The starting design is an antibody Fv, a heavy and a light variable domain, set against replication factor A protein 3 from Rhizopus, or possibly one domain of it.

Target: MTDIPSGKLVLLRDLHKCRKGDTVRITGIWEVQEGFTGILSYEGIEVEVRMDYQADISLNGHLVQCIGEILEEPTFGILRINGRILRNVDMLDMELYEKVTDLVNKTLNQ

Starting design: VH: EVQLVESGGGLVQPGGSLRLSCAASGFTVGNRLIHWVRQSPGKGLEWVARIEVRIRLTRYADSVKGRFTISADTSKNTAYLQMNSLRAEDTAIYYCSRHLRRSYGGFDYWGQGTLVTVSS VL: DIQMTQSPILLSASVGDRVTITCRASQDVYFALAWYQQRTNGSPRLLIYSASKLQSGVPSRFSGSRSGTDFTLTISSLQPEDIADYYCQQLQGTPWTFGAGTKVEIK

Structure prediction before any mutation:
Amino acid sequence: MTDIPSGKLVLLRDLHKCRKGDTVRITGIWEVQEGFTGILSYEGIEVEVRMDYQADISLNGHLVQCIGEILEEPTFGILRINGRILRNVDMLDMELYEKVTDLVNKTLNQ
Amino acid sequence: EVQLVESGGGLVQPGGSLRLSCAASGFTVGNRLIHWVRQSPGKGLEWVARIEVRIRLTRYADSVKGRFTISADTSKNTAYLQMNSLRAEDTAIYYCSRHLRRSYGGFDYWGQGTLVTVSS
Amino acid sequence: DIQMTQSPILLSASVGDRVTITCRASQDVYFALAWYQQRTNGSPRLLIYSASKLQSGVPSRFSGSRSGTDFTLTISSLQPEDIADYYCQQLQGTPWTFGAGTKVEIK
Repeated sequence: MTDIPSGKLVLLRDLHKCRKGDTVRITGIWEVQEGFTGILSYEGIEVEVRMDYQADISLNGHLVQCIGEILEEPTFGILRINGRILRNVDMLDMELYEKVTDLVNKTLNQ
Repeated sequence: EVQLVESGGGLVQPGGSLRLSCAASGFTVGNRLIHWVRQSPGKGLEWVARIEVRIRLTRYADSVKGRFTISADTSKNTAYLQMNSLRAEDTAIYYCSRHLRRSYGGFDYWGQGTLVTVSS
Repeated sequence: DIQMTQSPILLSASVGDRVTITCRASQDVYFALAWYQQRTNGSPRLLIYSASKLQSGVPSRFSGSRSGTDFTLTISSLQPEDIADYYCQQLQGTPWTFGAGTKVEIK
């Protein structure tokens, strides 16, 4: 487990390749839920994100990047993250972001 | 009640154009992932295109890329499929559908479809 | 592209029989697999999502399971209204490909 603030760059569809305890940087559309939680979604993949504080309500419905730690092994179809940082990234070009993410992961033999 | 209603199908000559509409009710398209799927005799179901409406991010099947354009108008709660340079193999019933908001979901609502026939 | 190989193409069974349809993915799709029912002149209807989760309003005689890249739709006791075509679909990534379908009929 690394203590790097940036976290590993991972598309939601590839979270199953990560392990419990990995720090990841993920991006999707944020929807606020109860109990300091939210759902981050992209291309039909949903991730439950639990924060230690109430997330900024203005993030609801926006493109958000989350840095957090994987809480449970992703192989069971339930994806849960302990979120540390949430950031509005509405200006992000998701098509380019996906291509860059895939290229970086191929270069690192992931 | 969630509904999707396709319209705009019809008979068109090869090389022609057609615009399909998918009117949604019972939910807001702006918060969803909307798809077009077609079905032809002998080929079965074939995914065509989708749009993440909030961020206007689109994807297309290789067979239609460069010829078809998916879009949405949130003020009308409607998605569209602009089909250009139509070919005989584009003949199919075209459905619009909504992506289920669940981990590893499917398409939970489908319209009744609209027939597109490309023939001389 | 991820191919979905569905079998059998045609399945004839009697009312009350246990029916099994299989679908194999050409690469790992994890739990990103849905099953659909399509009756004659109807639209596809979602039965199973996430490989094994039953969609709301679908009878409990339908179930889904996963073993690696092999997926199974089971109808525990076939009913006359289950006459339909059945399709699997992978949702791991674009293009979200469908199986070729299985026609289920009562003999």

The structures are computed, not measured, and so is every judgment of whether a change strengthens or weakens binding. Numbering runs sequentially along each chain. Binder residues are marked heavy or light, and unmarked residues belong to the target.

The binder gathers around E43, in a target loop. Heavy R50 and heavy R59 form salt bridges with it, and heavy L33 and light W96 pack against it. CDR-H2 also reaches G61, L63, Y42 and the helix bearing M94, E95 and E98. CDR-H3 lies along G44, I45 and E46, while the light chain meets R13, H16, T75 and F76. Each variant is made from, and compared with, the best design so far, which we call the template.

In this binder, heavy V53→P is predicted to reduce binding. The valine, in CDR-H2, has no stable contact with the target, and the variant cannot be placed reliably, so contacts do not explain the result. Proline restricts the backbone and may distort the loop.

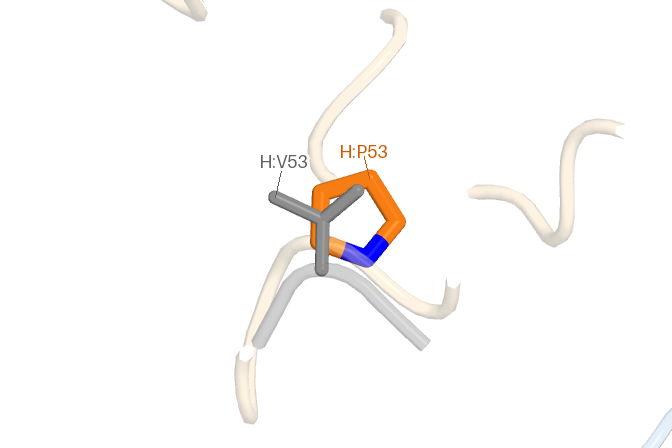
Heavy V53→P, with the old side chain gray and the new one orange; target residues, blue in these close-ups, are too distant to appear here. These views use one predicted model apiece and draw its polar contacts as dashes; the description keeps to bonds found in a majority of the models.

The model suggests that heavy L57→R leaves affinity lower than before. This CDR-H2 leucine rests against Y42, M94 and E95, and with arginine the binding geometry becomes uncertain. Despite the acidic residues nearby, a long, charged side chain may fit poorly beside the tyrosine and methionine.

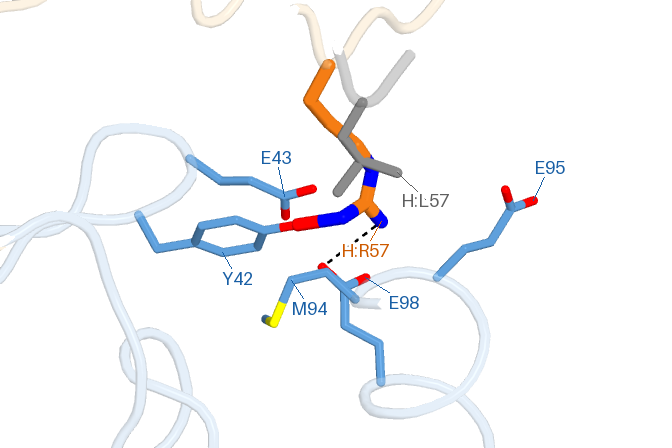
Heavy L57→R with target Y42, E43, M94, E95 and E98.

The next variant carries heavy T58→K, and the computed verdict is destabilizing for binding. The threonine, also in CDR-H2, only grazes E95. Lysine could in principle pair with that glutamate, but no dependable complex emerges, and so faint a contact says little about the cause.

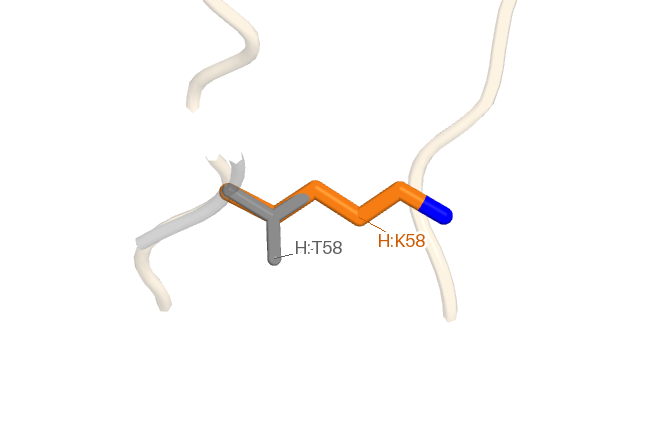
Heavy T58→K, with no target residue near enough to draw.

For heavy L33→T + heavy R50→N, the predicted outcome is a loss of affinity. Both original residues, in CDR-H1 and CDR-H2 respectively, press on E43, and the arginine also pairs with its charge. The variant's placement is unclear. Shorter side chains may leave E43 poorly enclosed, but we cannot apportion the blame.

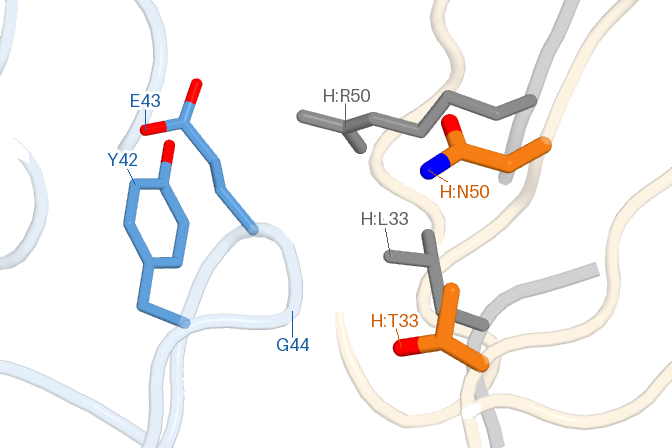
Heavy L33→T + heavy R50→N with target Y42, E43 and G44.

Heavy R59→S is expected to reduce binding. This CDR-H2 arginine links E43 to E98 through salt bridges, and without it the model finds no trustworthy arrangement. Serine is short and neutral, so it probably cannot serve either glutamate.

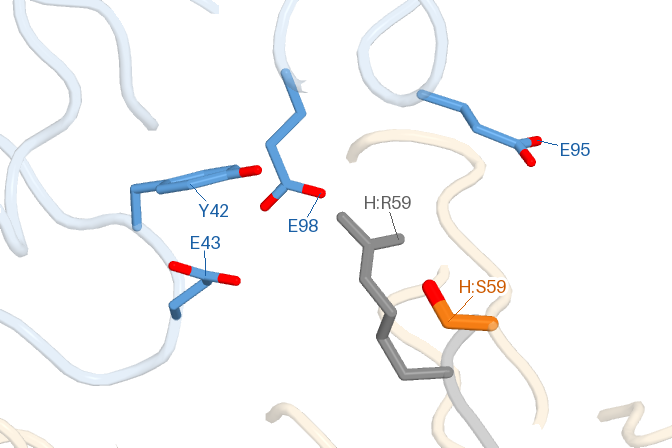
Heavy R59→S with target Y42, E43, E95 and E98.

The model suggests that heavy R54→K + heavy R59→E leaves affinity lower. Heavy R54, in CDR-H2, lies against G61 and hydrogen bonds to its backbone. Lysine keeps the charge there, whereas glutamate at heavy 59 puts an acid where E43 and E98 had a positive partner. The new contacts are uncertain. Repulsion would fit the serine result, though the lysine may contribute too.

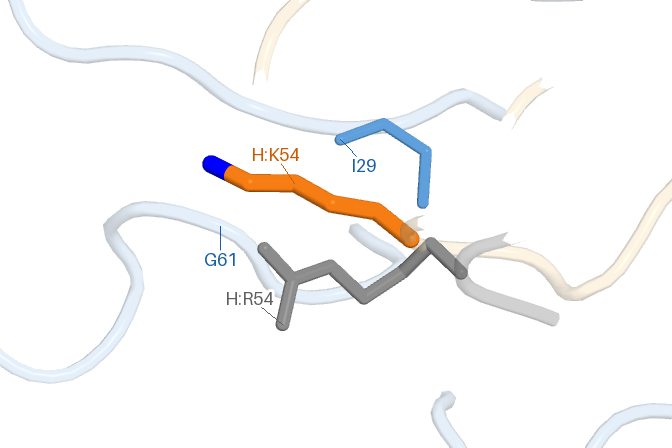
Heavy R54→K with target I29 and G61.

With heavy R102→Y, the computed verdict is destabilizing for binding. This CDR-H3 arginine just brushes G44 and E46, and the tyrosine variant settles into no clear position. A rigid ring may be hard to accommodate here, although the contacts do not establish that.

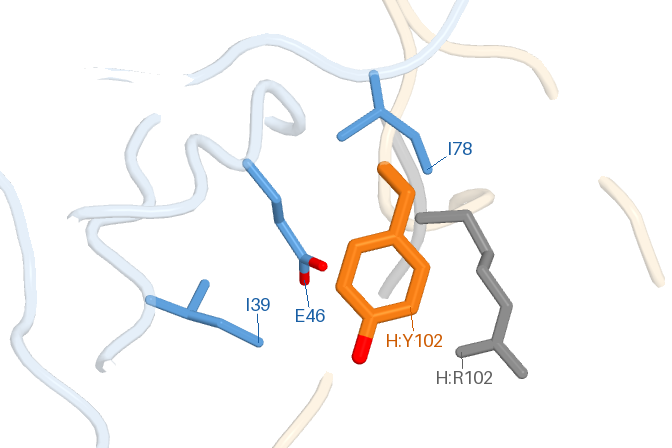
Heavy R102→Y with target I39, E46 and I78.

For heavy I55→M + heavy T58→K, the prediction is a loss of affinity. The CDR-H2 isoleucine makes a hydrophobic contact with L63, the threonine skims E95, and the variant has no reliable fit. The lysine was already unfavorable alone, so we learn little about methionine.

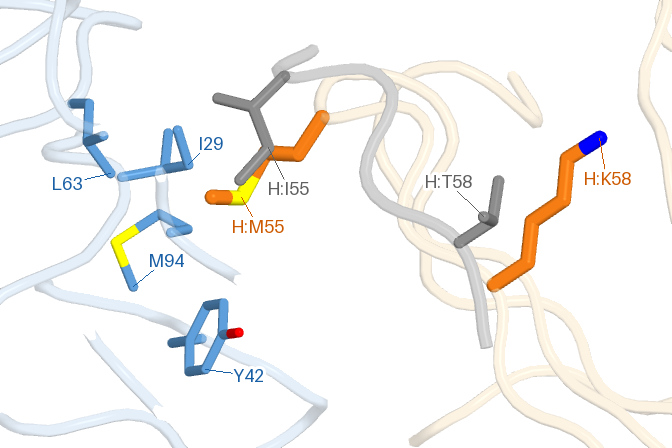
Heavy I55→M + heavy T58→K with target I29, Y42, L63 and M94.

In this binder, light Y30→R is predicted to reduce binding. The CDR-L1 tyrosine both rests on H16 and hydrogen bonds to it. With arginine, the complex is poorly defined. Giving up an aromatic ring and bringing positive charge near H16 and K17 are both plausible costs.

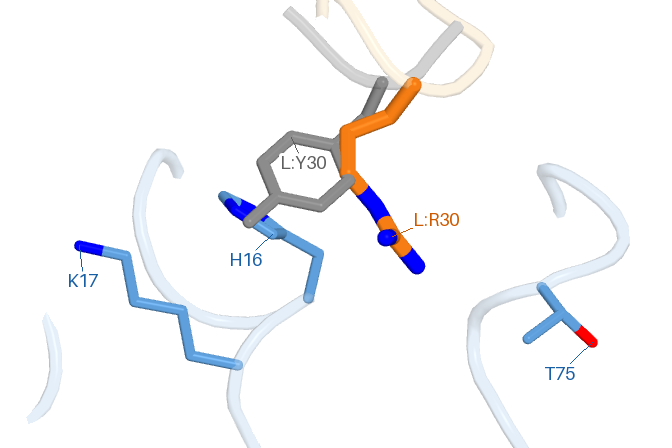
Light Y30→R with target H16, K17 and T75.

The model suggests that heavy L33→I leaves affinity lower than before. The leucine sits against E43, and its isomer yields no convincing placement. Isoleucine is similarly hydrophobic but branches nearer the backbone, so shape probably matters here.

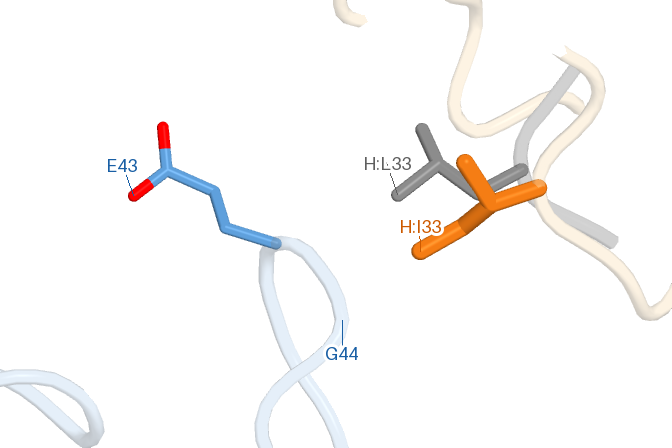
Heavy L33→I with target E43 and G44.

The next variant carries heavy L57→H, and the computed verdict is strongly stabilizing for binding. Where leucine touched Y42, M94 and E95, histidine packs only against M94. Elsewhere, light K53 gains contact with F76, while light F31 leaves T75. These shifts do not readily explain so large a gain. A compact, polar ring may suit this partly hydrophobic, partly acidic site better than leucine or the longer arginine. This variant becomes the template.

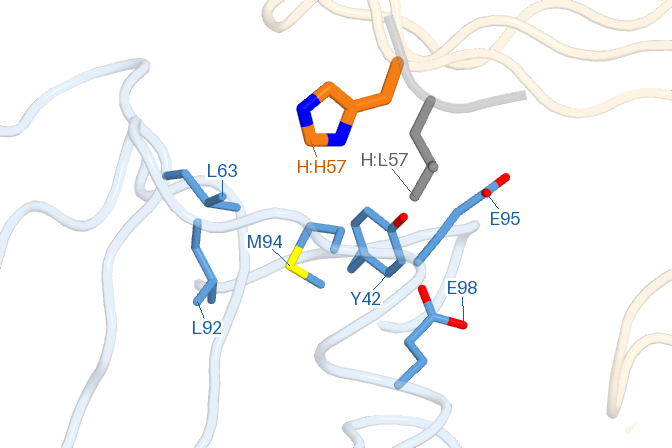
Heavy L57→H with target Y42, L63, L92, M94, E95 and E98.

For heavy R101→V + heavy G105→I, the predicted outcome is a large loss of affinity. Both positions are in CDR-H3. The arginine, which formed salt bridges with E31 and E46 at the start, only skirts them in this template, and the glycine just reaches G44. The variant cannot be positioned with confidence. Removing charge near the glutamates could hurt, as could crowding a flexible glycine site.

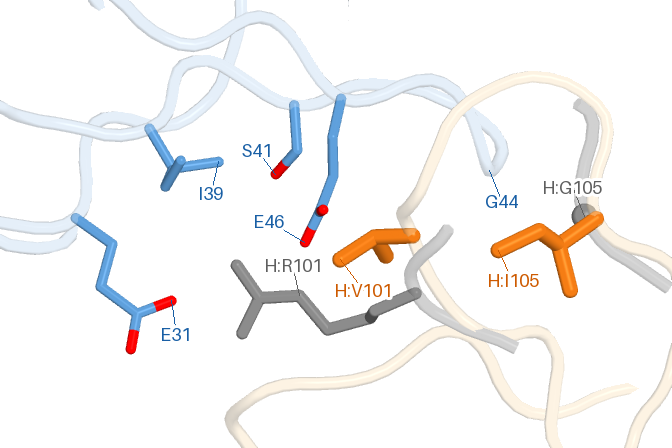
Heavy R101→V + heavy G105→I with target E31, I39, S41, G44 and E46.

Light F31→T + light W96→N is expected to reduce binding sharply. The CDR-L1 phenylalanine lies against F76, and the CDR-L3 tryptophan against E43. How the variant sits is uncertain. Small polar side chains probably cannot replace these broad aromatic surfaces, though the two effects cannot be separated.

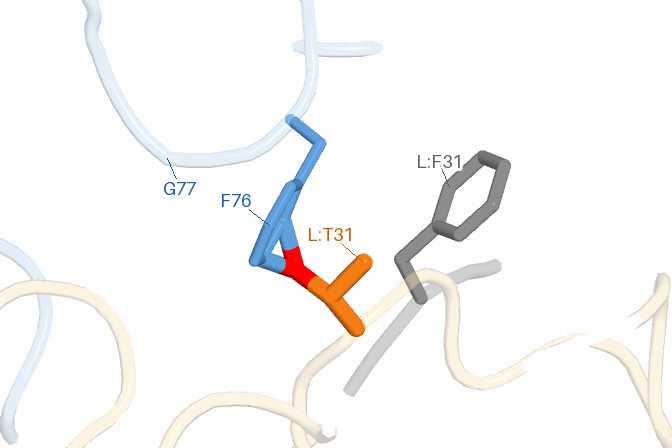
Light F31→T with target F76 and G77.

The model suggests that light Y30→F leaves affinity higher than before. In this template the tyrosine packs against H16 without its earlier hydrogen bond. Phenylalanine keeps that packing, and heavy E52 gains contact with I29. The ring therefore seems to be the useful part, and shedding a hydroxyl with no target partner may make burial easier. The change joins heavy L57→H in the template.

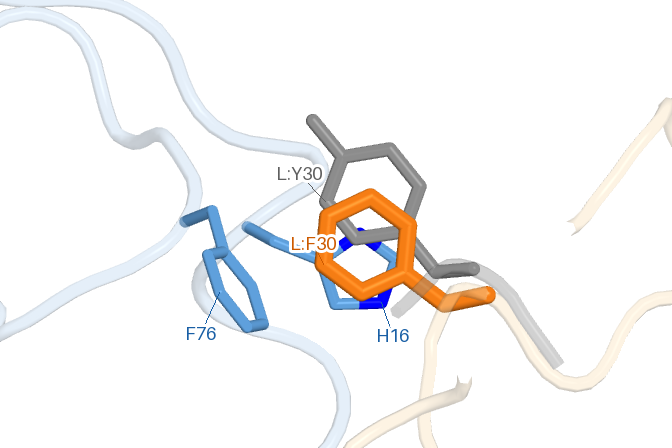
Light Y30→F with target H16 and F76.

With light F30→A + light G93→F, the computed verdict is strongly destabilizing for binding. Alanine still touches H16, and the new CDR-L3 phenylalanine meets R13, where glycine had no lasting contact. Light Q92 also gains packing on R13, heavy R59 gains packing on E43, and heavy H57 hydrogen bonds to Y42, while heavy E52 loses I29. Notice that new contacts need not mean a better design. Alanine may cover H16 too thinly, or replacing glycine may strain CDR-L3.

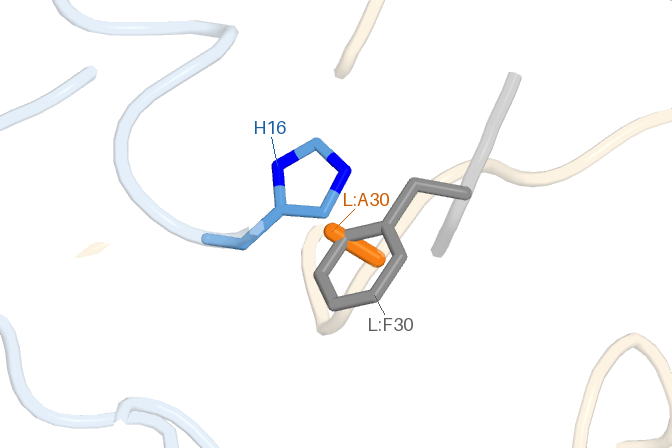
Light F30→A with target H16.

For heavy R50→Y + heavy R102→A, the predicted outcome is a gain of affinity. In the template, heavy R50 hydrogen bonds to Y42 and meets E43 through packing and a salt bridge. Tyrosine keeps the packing and hydrogen bonds to E43 instead. Alanine at heavy 102 remains marginal, brushing G44 and E46 where arginine brushed G44.

CDR-H2 also rearranges. Heavy H57 now rests on Y42 and hydrogen bonds to it, heavy R54 moves from G61 to I29, and heavy E52 gives up packing on Y42 and a hydrogen bond to the E43 backbone. Tyrosine may offer reach that asparagine lacked at heavy 50, and alanine may avoid bulk at heavy 102, but neither is tested alone. Both changes are kept.

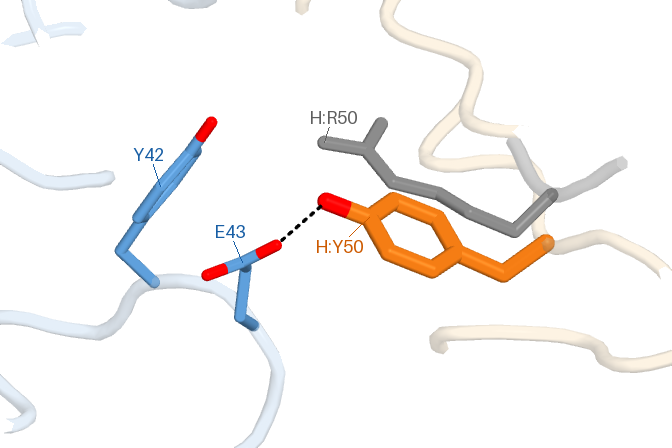
Heavy R50→Y with target Y42 and E43.

The best design overall thus carries heavy R50→Y + heavy L57→H + heavy R102→A + light Y30→F. It is predicted to bind far better than the starting design, and its interface is modelled with confidence.

Final design: VH: EVQLVESGGGLVQPGGSLRLSCAASGFTVGNRLIHWVRQSPGKGLEWVAYIEVRIRHTRYADSVKGRFTISADTSKNTAYLQMNSLRAEDTAIYYCSRHLRASYGGFDYWGQGTLVTVSS VL: DIQMTQSPILLSASVGDRVTITCRASQDVFFALAWYQQRTNGSPRLLIYSASKLQSGVPSRFSGSRSGTDFTLTISSLQPEDIADYYCQQLQGTPWTFGAGTKVEIK

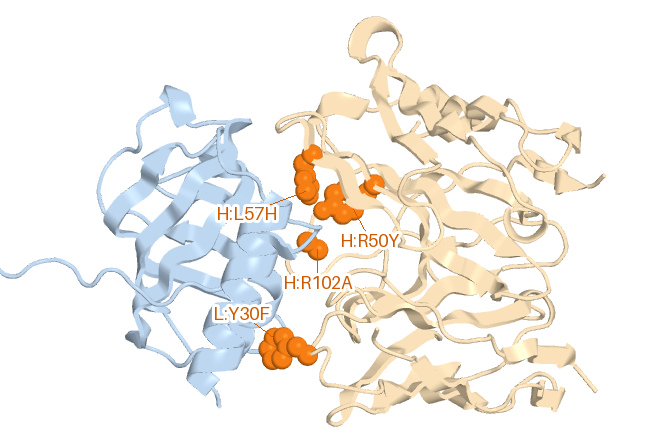
The whole final complex, target pale blue and binder pale orange, with side chains that differ from the start as orange spheres.

What does this target want from a binder? The predictions favor enclosing E43 with leucine at heavy 33, tryptophan at light 96 and a long hydrogen bond donor at heavy 50, where tyrosine serves in company with a small residue at heavy 102. They favor arginine at heavy 59 to bridge E43 and E98, even with R13 close by. Heavy 57 does best with histidine beside Y42, and light 30 with phenylalanine against H16, P74 and G77.

Further support in the final model, not tested position by position, comes from arginines at heavy 54 and heavy 101 facing E31, the latter also pairing with E46. Hydrophobic surface comes from heavy I55 on I29 and L63, heavy Y104 on I45 and L79, and light F31 on F76.

The predictions argue against removing or reversing the charge at heavy 59, and against trading interface aromatics for small side chains. They also discourage adding positive charge at heavy 57, heavy 58 or light 30, however acidic the target is elsewhere. Even modest or peripheral changes call for care, since isoleucine at heavy 33, proline at heavy 53 and tyrosine at heavy 102 are each predicted to weaken binding.